Biochemist: What surface does this 89-residue minibinder cover? Its target is a winged helix-turn-helix DNA-binding domain protein from Schitoviridae, possibly just one domain of it.

Target sequence: MSVPNKIKALIEECGEVRVPTIRKHFPDLNQNTIRTALWRMTCDGMIKRAGYGLYSLNDGKRGYETYYHEVLAQLESGKPVYLDELVKLTRSTRSKVASRITYMRSLGIPIYSLGTNEECRYLLFEDE

Starting binder: SEAARLAALQAFAEKAARKVVRQIAEANGEEPVDIDPEELTEEEKEELLEKAKGLNINNPDITLGGKPQPARTQVKLLLAPLDWLKEQQ

Here is the predicted structure of the unmutated complex.
């Protein structure tokens, strides 16, 4: 059973669960593996973030959505995207978008940089 | 403009791919060749990825949060946008 499905099954059993409880239940998974799975499952609509570090099954109601998911959605097509394009598409600022890319990278989300400075493009790429 | 950005992406990916292919050949003790990345067959791509296995090459233009990437990852990252560009035409 995949890591996302294992975590989803725990959430199904508990209804709502906090990240520390997930970590205790899966002590062989590192923190970034768990965080990445939760982010992806939330983006895919399999679960929702009900609060800070709190996850539940998606009950069809609109959950809290952050511009993290909006940035990630722009990269999921596999198209390399400039920073200013991300800023425009998410209606945010360069500083906020750059900060969120750094945060997602710290979670282990593979957002690569192609080029440097003003020519830098961001590319989400999962190496199989 | 969008057209200018797509052309710049293609030029970047082609130039970077030729450089990485040369570096992989040199690391394997092979004669470096000037390969057209857009004309690689799937068999040639698989051979290139196998040759890149276990190699580290320095390319500051391809990073993950400032970290240099293995040669195999660099090849995949350069061929994927070229394939994507073909699908858009």
């Amino acid at each position: 059973m995949s890591v996302p499905n294992k975590i989803k099954a725990l959430i199904e059993e508990c209804g709502e669960v906090r990240v520390p409880t997930i970590r205790k239940h899966f002590p062989d998974l590192n923190q970034n593996t768990i965080r990445t799975a939760l982010w992806r499952m939330t983006c895919d609509g399999m679960i929702k973030r009900a609060g800070y570090g709190l996850y539940s099954l998606n009950d069809g109601k609109r959950g809290y959505e952050t511009y993290y998911h909006e940035v990630l959605a722009q990269l999921e097509s596999g198209k390399p995207v400039y920073l200013d394009e991300l800023v425009k598409l998410t209606r945010s600022t360069r500083s906020k978008v750059a900060s969120r890319i750094t945060y997602m990278r710290s979670l282990g989300i593979p957002i690569y940089s192609l080029g440097t400075n003003e020519e830098c493009r961001y590319l989400l790429f999962e190496d199989e | 403009s969008e057209a200018a950005r797509l052309a710049a992406l293609q030029a970047f990916a082609e130039k970077a791919a030729r450089k990485v292919v040369r570096q992989i050949a040199e690391a394997n003790g092979e004669e470096p060749v000037d390969i057209d990345p857009e004309e690689l067959t799937e068999e040639e791509k698989e051979e290139l990825l196998e040759k890149a296995k276990g190699l580290n090459i320095n390319n500051p233009d391809i990073t993950l949060g400032g970290k240099p990437q293995p040669a195999r990852t660099q090849v995949k990252l350069l061929l994927a946008p070229l394939d994507w560009l073909k699908e858009q035409q």

Structural biologist: It covers strands bearing the target's Tyr112, Leu114, Arg121 and Leu123, along with loop residues including Pro80, Tyr82, Phe125 and Asp127. The binder meets them with its first and third helices and the loop preceding the third. Every structure and change in binding we discuss is a computational prediction, not an observation.

Biochemist: We begin with that binder as the working design. What does p.Lys67Glu do in the first trial?

Structural biologist: It scores about level and is not kept. Neither lysine nor glutamate at this binder loop position holds a lasting contact with the target, which probably explains why reversing the charge matters so little.

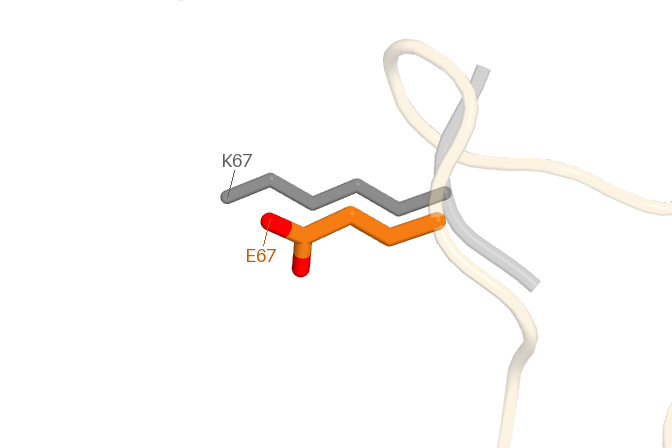
Close-up of p.Lys67Glu, old side chain gray and new orange, with no target residue near enough to appear in blue. Throughout, dashed lines are the polar contacts of just the one model drawn; some don't hold up in repeat predictions, and the text doesn't count them.

Biochemist: And p.Leu77Ile, in the third helix?

Structural biologist: Again the result is about even, so leucine stays. Leucine rests against the target's Tyr112 and Phe125, while isoleucine also reaches Leu114 and Leu123. The wider hydrophobic contact brings no clear benefit here.

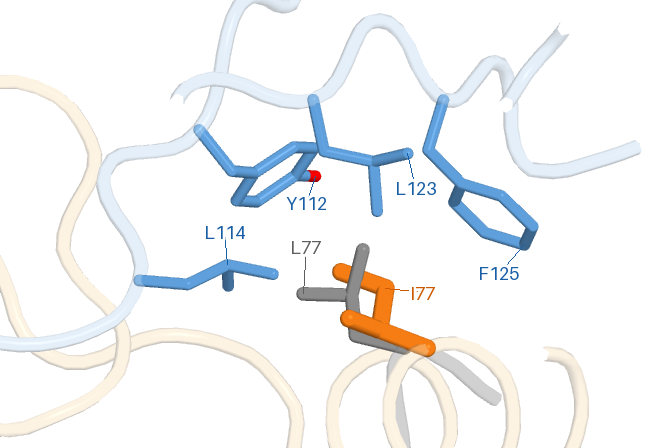
The p.Leu77Ile replacement beside target Tyr112, Leu114, Leu123 and Phe125.

Biochemist: What about p.Phe12Ile, p.Arg72Lys and p.Leu77Val together?

Structural biologist: That variant scores below the working design. Originally, binder Phe12 covers target Leu114 and Gly115, Arg72 forms a salt bridge with target Asp127, and Leu77 meets the aromatic rings. Shrinking the hydrophobic side chains may leave gaps, but the variant cannot be placed reliably, and no replacement can be singled out.

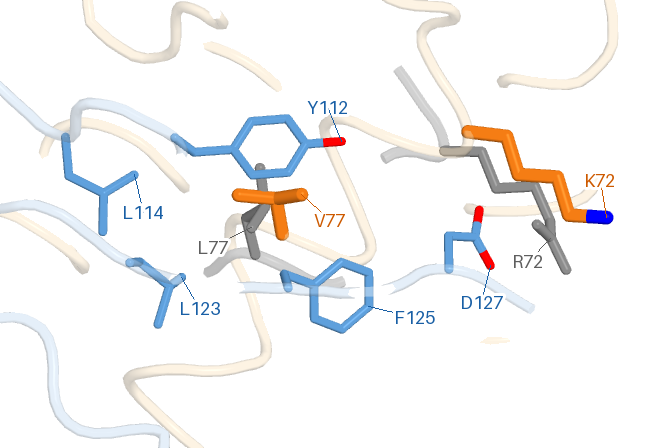
The p.Leu77Val and p.Arg72Lys replacements with target Tyr112, Leu114, Leu123, Phe125 and Asp127.

Biochemist: How do p.Gln69Arg, p.Leu77Gln and p.Ala80Ser fare?

Structural biologist: They also score below it, with the binder's position uncertain. In the working design, these binder residues collectively cover target Tyr112 and Phe125. Making the patch more polar could raise the cost of shedding water against those rings.

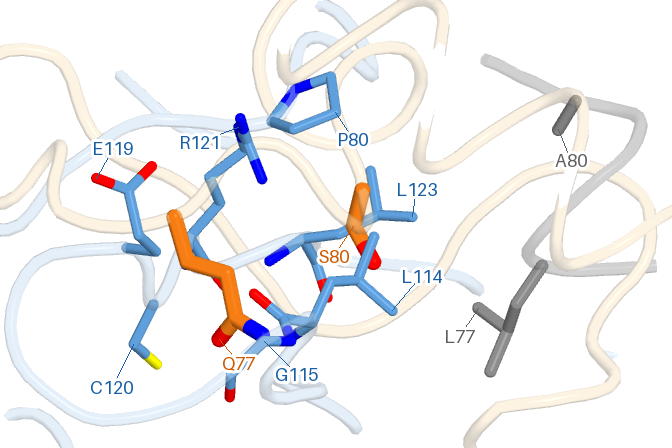
The p.Leu77Gln and p.Ala80Ser replacements, overlaid on the earlier pose, with target residues including Pro80, Leu114, Arg121 and Leu123.

Biochemist: What comes of p.Ala8Gly, p.Leu48Ile and p.Ala80Ile?

Structural biologist: This combination scores far above the working design and takes its place. Binder Ala80 touches target Phe125, and the larger isoleucine extends to Leu123 too. Binder position 8, in the first helix, only grazes target Tyr82 and Arg121 either way, and position 48, in the second, has no stable target contact. Fuller hydrophobic packing by Ile80 is a plausible cause, though the trial does not isolate it. The gain comes despite binder Arg72 losing its salt bridge to target Asp127.

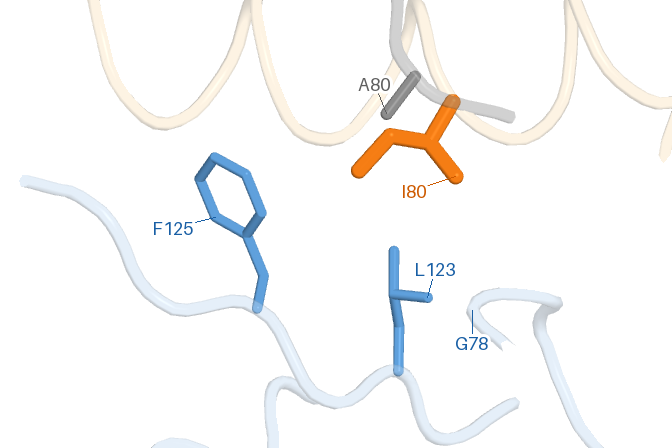
The p.Ala80Ile replacement near target Gly78, Leu123 and Phe125.

Biochemist: With those carried forward, what does p.Gly65Asp do?

Structural biologist: It scores much the same, and glycine remains. This binder loop residue only brushes target Arg105. Aspartate might seem a natural partner for arginine, but no persistent contact forms.

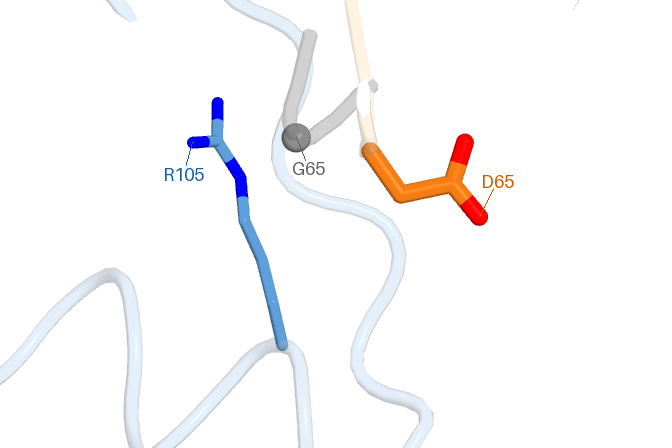
The p.Gly65Asp replacement with target Arg105.

Biochemist: And p.Ile62Phe, in the same loop?

Structural biologist: Phenylalanine scores far below isoleucine. Binder Ile62 nestles against target Leu114, between binder residues that hydrogen-bond to the target's backbone. A bulky ring might disturb that pairing, although the variant has no trustworthy pose to confirm it.

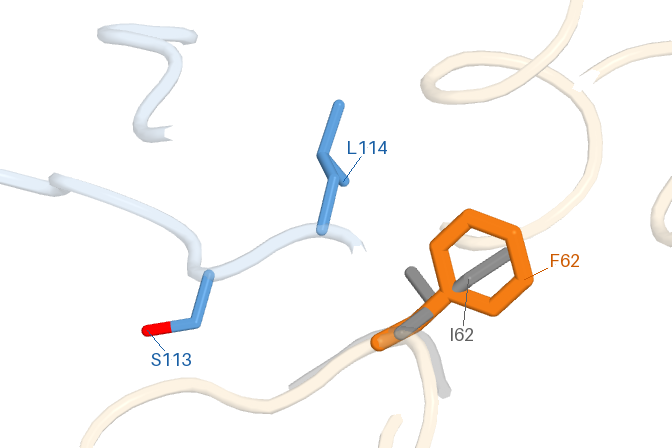
The p.Ile62Phe replacement beside target Ser113 and Leu114.

Biochemist: What happens with p.Thr63Arg, p.Leu77Tyr and p.Trp84Val?

Structural biologist: Together they score far below the working design, and their contacts are unresolved. Beforehand, binder Thr63 pairs backbone to backbone with target Ser113, Leu77 sits in the hydrophobic patch, and Trp84 lies against target Lys79. A disturbed loop, a crowded patch or the loss of tryptophan's broad face could each contribute.

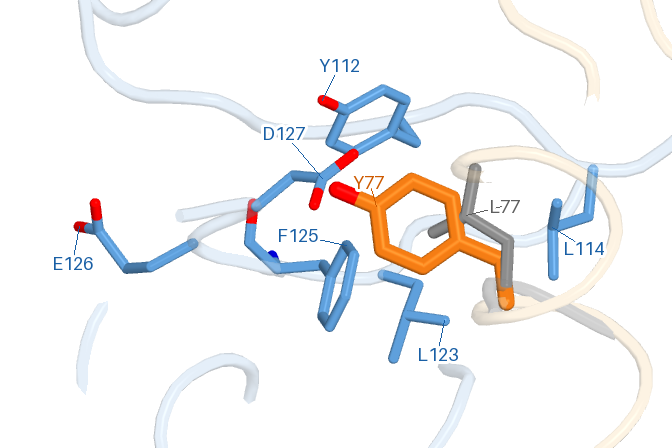
The p.Leu77Tyr replacement, superimposed on the earlier pose, with target residues including Tyr112, Leu114, Leu123 and Phe125.

Biochemist: How about p.Glu38Ala?

Structural biologist: It scores above the working design and is carried forward. The replacement removes a negative charge from a binder loop, but neither side chain steadily engages the target, so the contacts do not explain the gain.

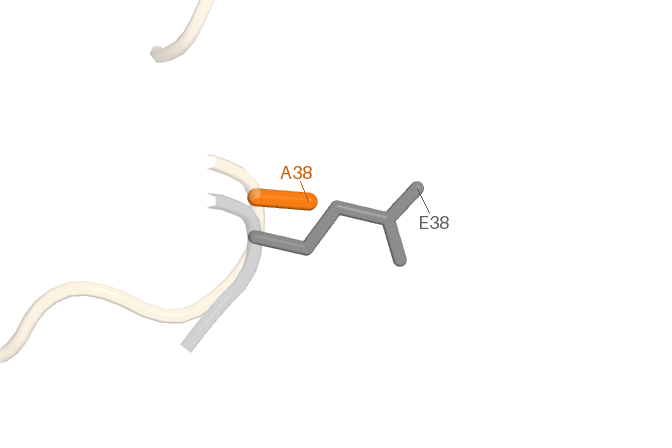
The p.Glu38Ala replacement, with no target residue close enough to draw.

Biochemist: And p.Gly8Ala with p.Ile62Asp and p.Leu64Tyr?

Structural biologist: That set scores far below the new working design. By now binder Gly8 makes a backbone hydrogen bond to target Arg121. In the binder's loop, Ile62 meets target Leu114, and Leu64 lies across target Pro110, Ile111 and Tyr112. A carboxylate against leucine seems costly, and tyrosine may fit poorly, but with no dependable pose the causes remain uncertain.

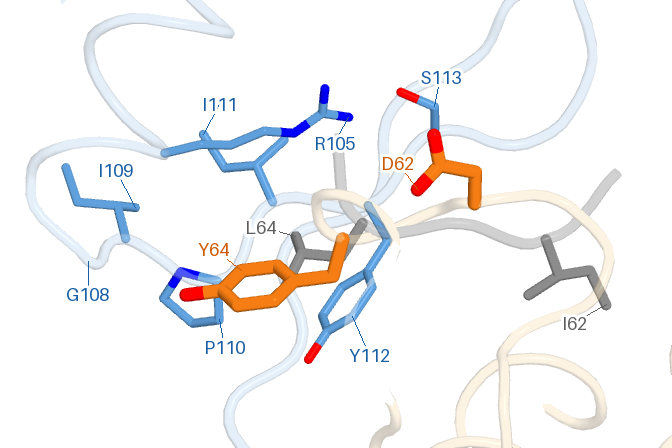
The p.Leu64Tyr and p.Ile62Asp replacements with target residues including Arg105, Pro110, Ile111, Tyr112 and Ser113.

Biochemist: What does p.Leu77Tyr do alone?

Structural biologist: It scores far below the working design even without its earlier companions. Binder Leu77 now fits against target Tyr112, Leu123 and Phe125. The variant yields no convincing complex, and my inference is that this space cannot accommodate a large ring tipped with a hydroxyl.

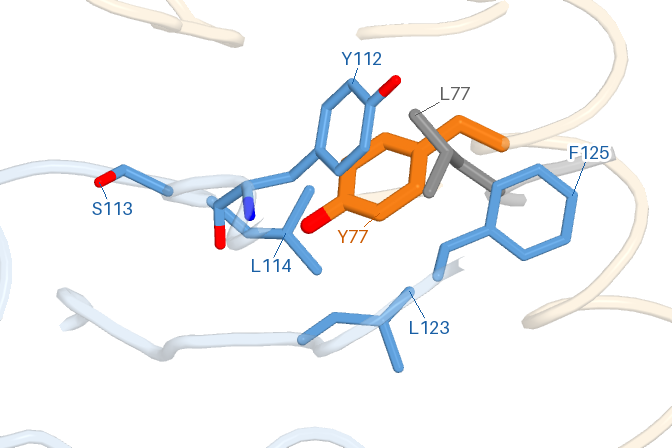
The p.Leu77Tyr replacement among target Tyr112, Ser113, Leu114, Leu123 and Phe125.

Biochemist: Back in the loop, what about p.Asp61His?

Structural biologist: Histidine scores below aspartate, so aspartate stays. Both make the same main-chain hydrogen bond with target Gly115, leaving the drop unexplained by contacts. Aspartate's charge or smaller size may suit the loop better.

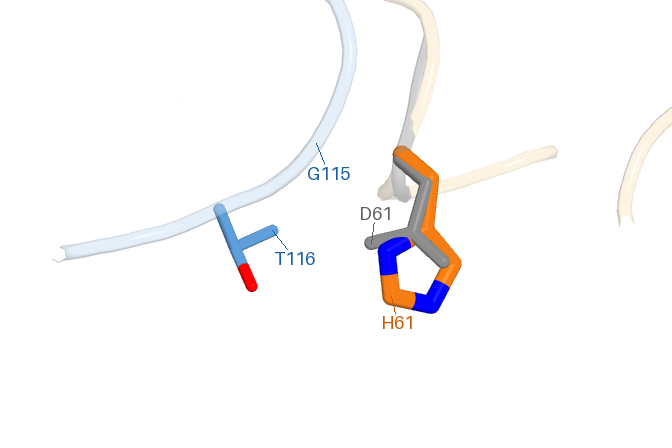
The p.Asp61His replacement beside target Gly115 and Thr116.

Biochemist: How does the trial of p.Arg5Leu, p.Gly65Met and p.Pro81Ala turn out?

Structural biologist: It scores below the working design. In the binder's first helix, Leu5 keeps arginine's contact with target Tyr82, loses Glu85 and adds a backbone hydrogen bond to Arg121. Binder Met65 settles against target Arg105, while Ala81 barely reaches target Pro80, which the proline had rested on. Elsewhere, binder Trp84 gains target Pro80, and binder Phe12 loses target Arg121. The new contacts apparently do not repay what is lost.

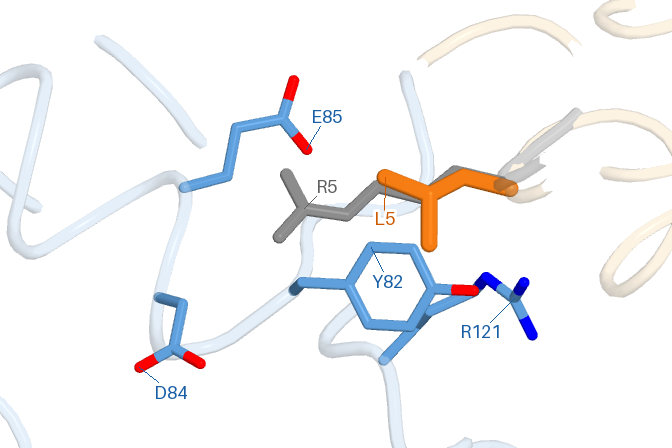
The p.Arg5Leu replacement with target Tyr82, Asp84, Glu85 and Arg121.

Biochemist: And p.Pro81Tyr, in the third helix?

Structural biologist: This one scores far below the working design. Tyrosine still touches target Pro80, but binder Leu9 and Phe12 both lose target Arg121, and binder Ile80 loses target Leu123. That suggests the larger residue shifts the helices, loosening the packing well beyond its own position.

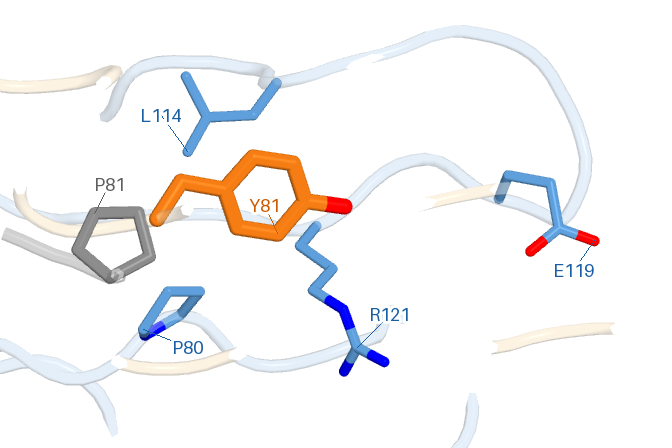
The p.Pro81Tyr replacement near target Pro80, Leu114, Glu119 and Arg121.

Biochemist: What about p.Asp61Asn, p.Gln69Asn and p.Trp84Phe?

Structural biologist: The trio scores far below the working design and gives no reliable placement. The original binder residues contact target Gly115, Tyr112 and Lys79, respectively. Each replacement is chemically conservative, but removing a charge while trimming contacting side chains may be too much at once.

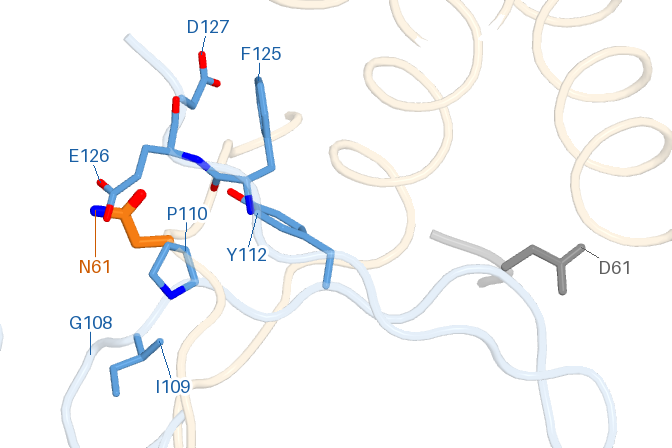
The p.Asp61Asn replacement, laid onto the earlier pose, with target residues including Pro110, Tyr112, Phe125 and Asp127.

Biochemist: And the combination of p.Leu9Ala, p.Phe12Met and p.Leu77Phe?

Structural biologist: It too scores far below. Binder Leu9 normally lies against target Pro80 and Arg121, and binder Phe12 against target Leu114, Gly115 and Arg121. The replacements may hollow out this face of the first helix while crowding Leu77's site beside target Tyr112 and Phe125. The predicted arrangement is too uncertain to say which matters more.

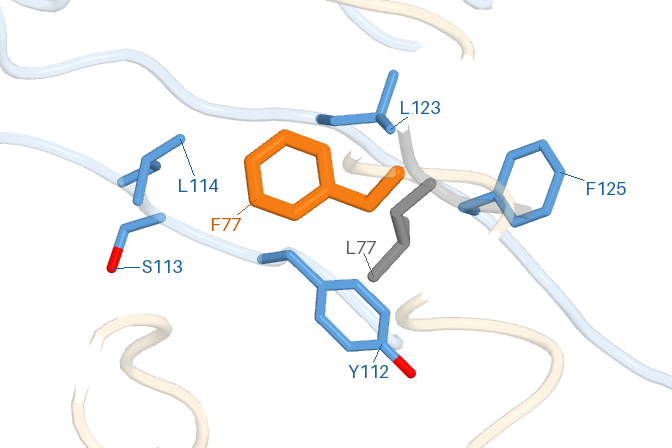
The p.Leu77Phe replacement among target Tyr112, Ser113, Leu114, Leu123 and Phe125.

Biochemist: What does p.Leu77Ile do in the current working design?

Structural biologist: This time isoleucine scores above leucine and is kept. It retains target Tyr112, Leu123 and Phe125 and adds Leu114. Binder Leu9 also gains a backbone hydrogen bond to target Tyr82, and binder Thr73 now leans on target Asp127. The same replacement made no clear difference earlier, so context seems to matter. Perhaps isoleucine, which branches closer to the backbone, fits better beside the binder's Ile80, though other positions have changed too.

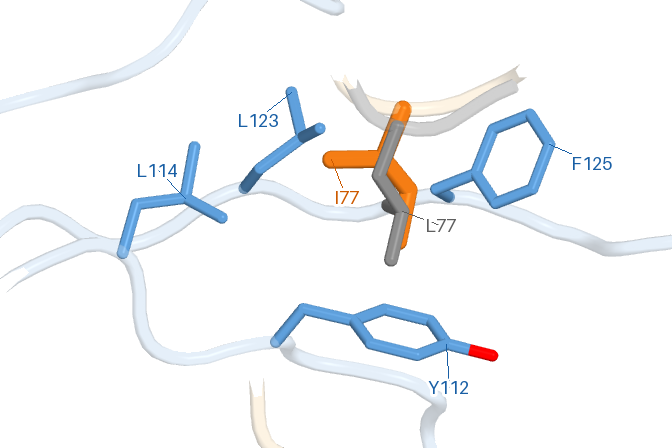
The p.Leu77Ile replacement with target Tyr112, Leu114, Leu123 and Phe125.

Biochemist: How does p.Leu9Tyr fare?

Structural biologist: It scores far below the updated working design. Tyrosine keeps target Pro80 and Arg121 and reaches Leu114, but the backbone hydrogen bond to Tyr82 disappears. Binder Gly8 and Phe12 lose their contacts with target Arg121, and binder Pro81 parts from target Pro80. The ring seems to make room for itself at its neighbours' expense.

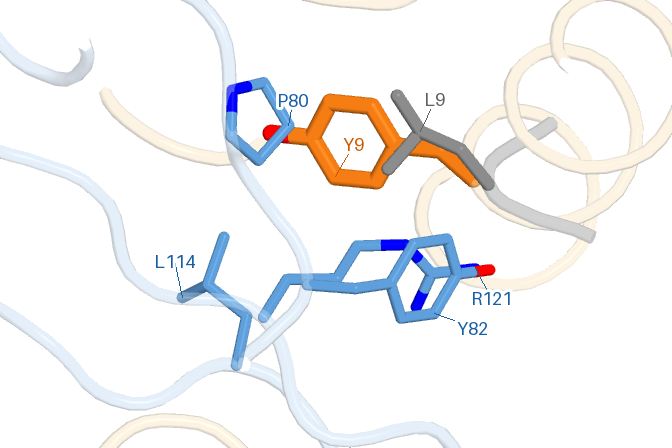
The p.Leu9Tyr replacement beside target Pro80, Tyr82, Leu114 and Arg121.

Biochemist: And p.Arg5Tyr?

Structural biologist: Tyrosine scores far below arginine there. Both lie against target Tyr82, but a backbone hydrogen bond to that residue gives way to a bond to the backbone of target Pro80, and binder Asp61 gains packing against target Gly115. These shifts hardly explain so large a drop. Losing positive charge near target Asp84 and Glu85 may contribute, although Arg5's initial salt bridges to them are already absent from the working design.

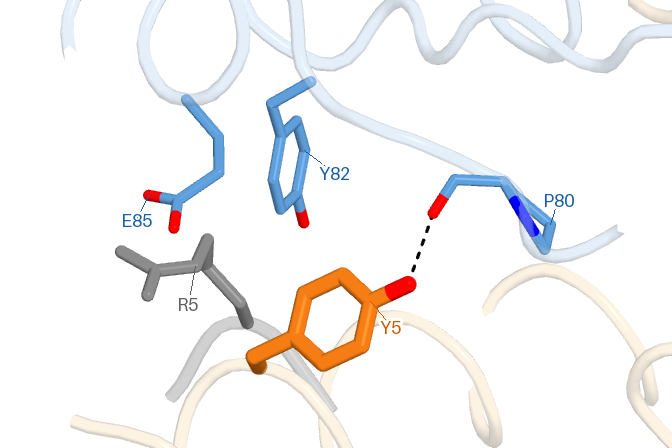
The p.Arg5Tyr replacement near target Pro80, Tyr82 and Glu85.

Biochemist: Which design is best overall?

Structural biologist: The one carrying p.Ala8Gly, p.Glu38Ala, p.Leu48Ile, p.Leu77Ile and p.Ala80Ile. It scores far above the starting binder, and its interface is predicted with confidence.

Final sequence: SEAARLAGLQAFAEKAARKVVRQIAEANGEEPVDIDPAELTEEEKEEILEKAKGLNINNPDITLGGKPQPARTQVKILLIPLDWLKEQQ

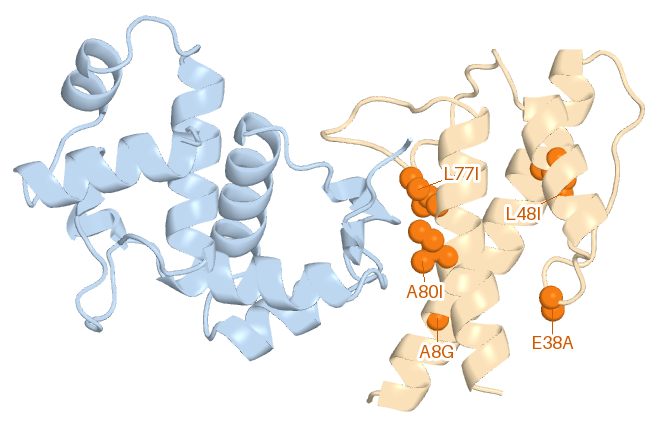
The whole final complex, target pale blue and binder pale orange, with side chains that differ from the start as orange spheres.

Biochemist: So what does this target want from a binder?

Structural biologist: The predictions favor branched aliphatic side chains over the target's Tyr112, Leu114, Leu123 and Phe125, with isoleucine at binder positions 77 and 80, though Ile80 is only tested in combination. Along the same helix, the favored design has Thr73 hydrogen-bonding and Lys76 forming a salt bridge to target Asp127, compact Pro81 against target Pro80, and broad Trp84 against target Lys79.

In the binder's loop, the predictions favor keeping Asp61 and Thr63 paired with the target's backbone, supported by hydrophobic Ile62 and Leu64. In its first helix, they favor Arg5 against target Tyr82, with small Gly8 and hydrophobic Leu9 and Phe12 around target Arg121.

The clearest things to avoid are tyrosine at binder positions 5, 9, 77 or 81 and phenylalanine at 62, each of which scores far below on its own. Histidine at 61 is also disfavored, as are combinations that shrink the hydrophobic contacts or make them polar. Predicted binding here seems to depend on side chains that fill their space without displacing their neighbours.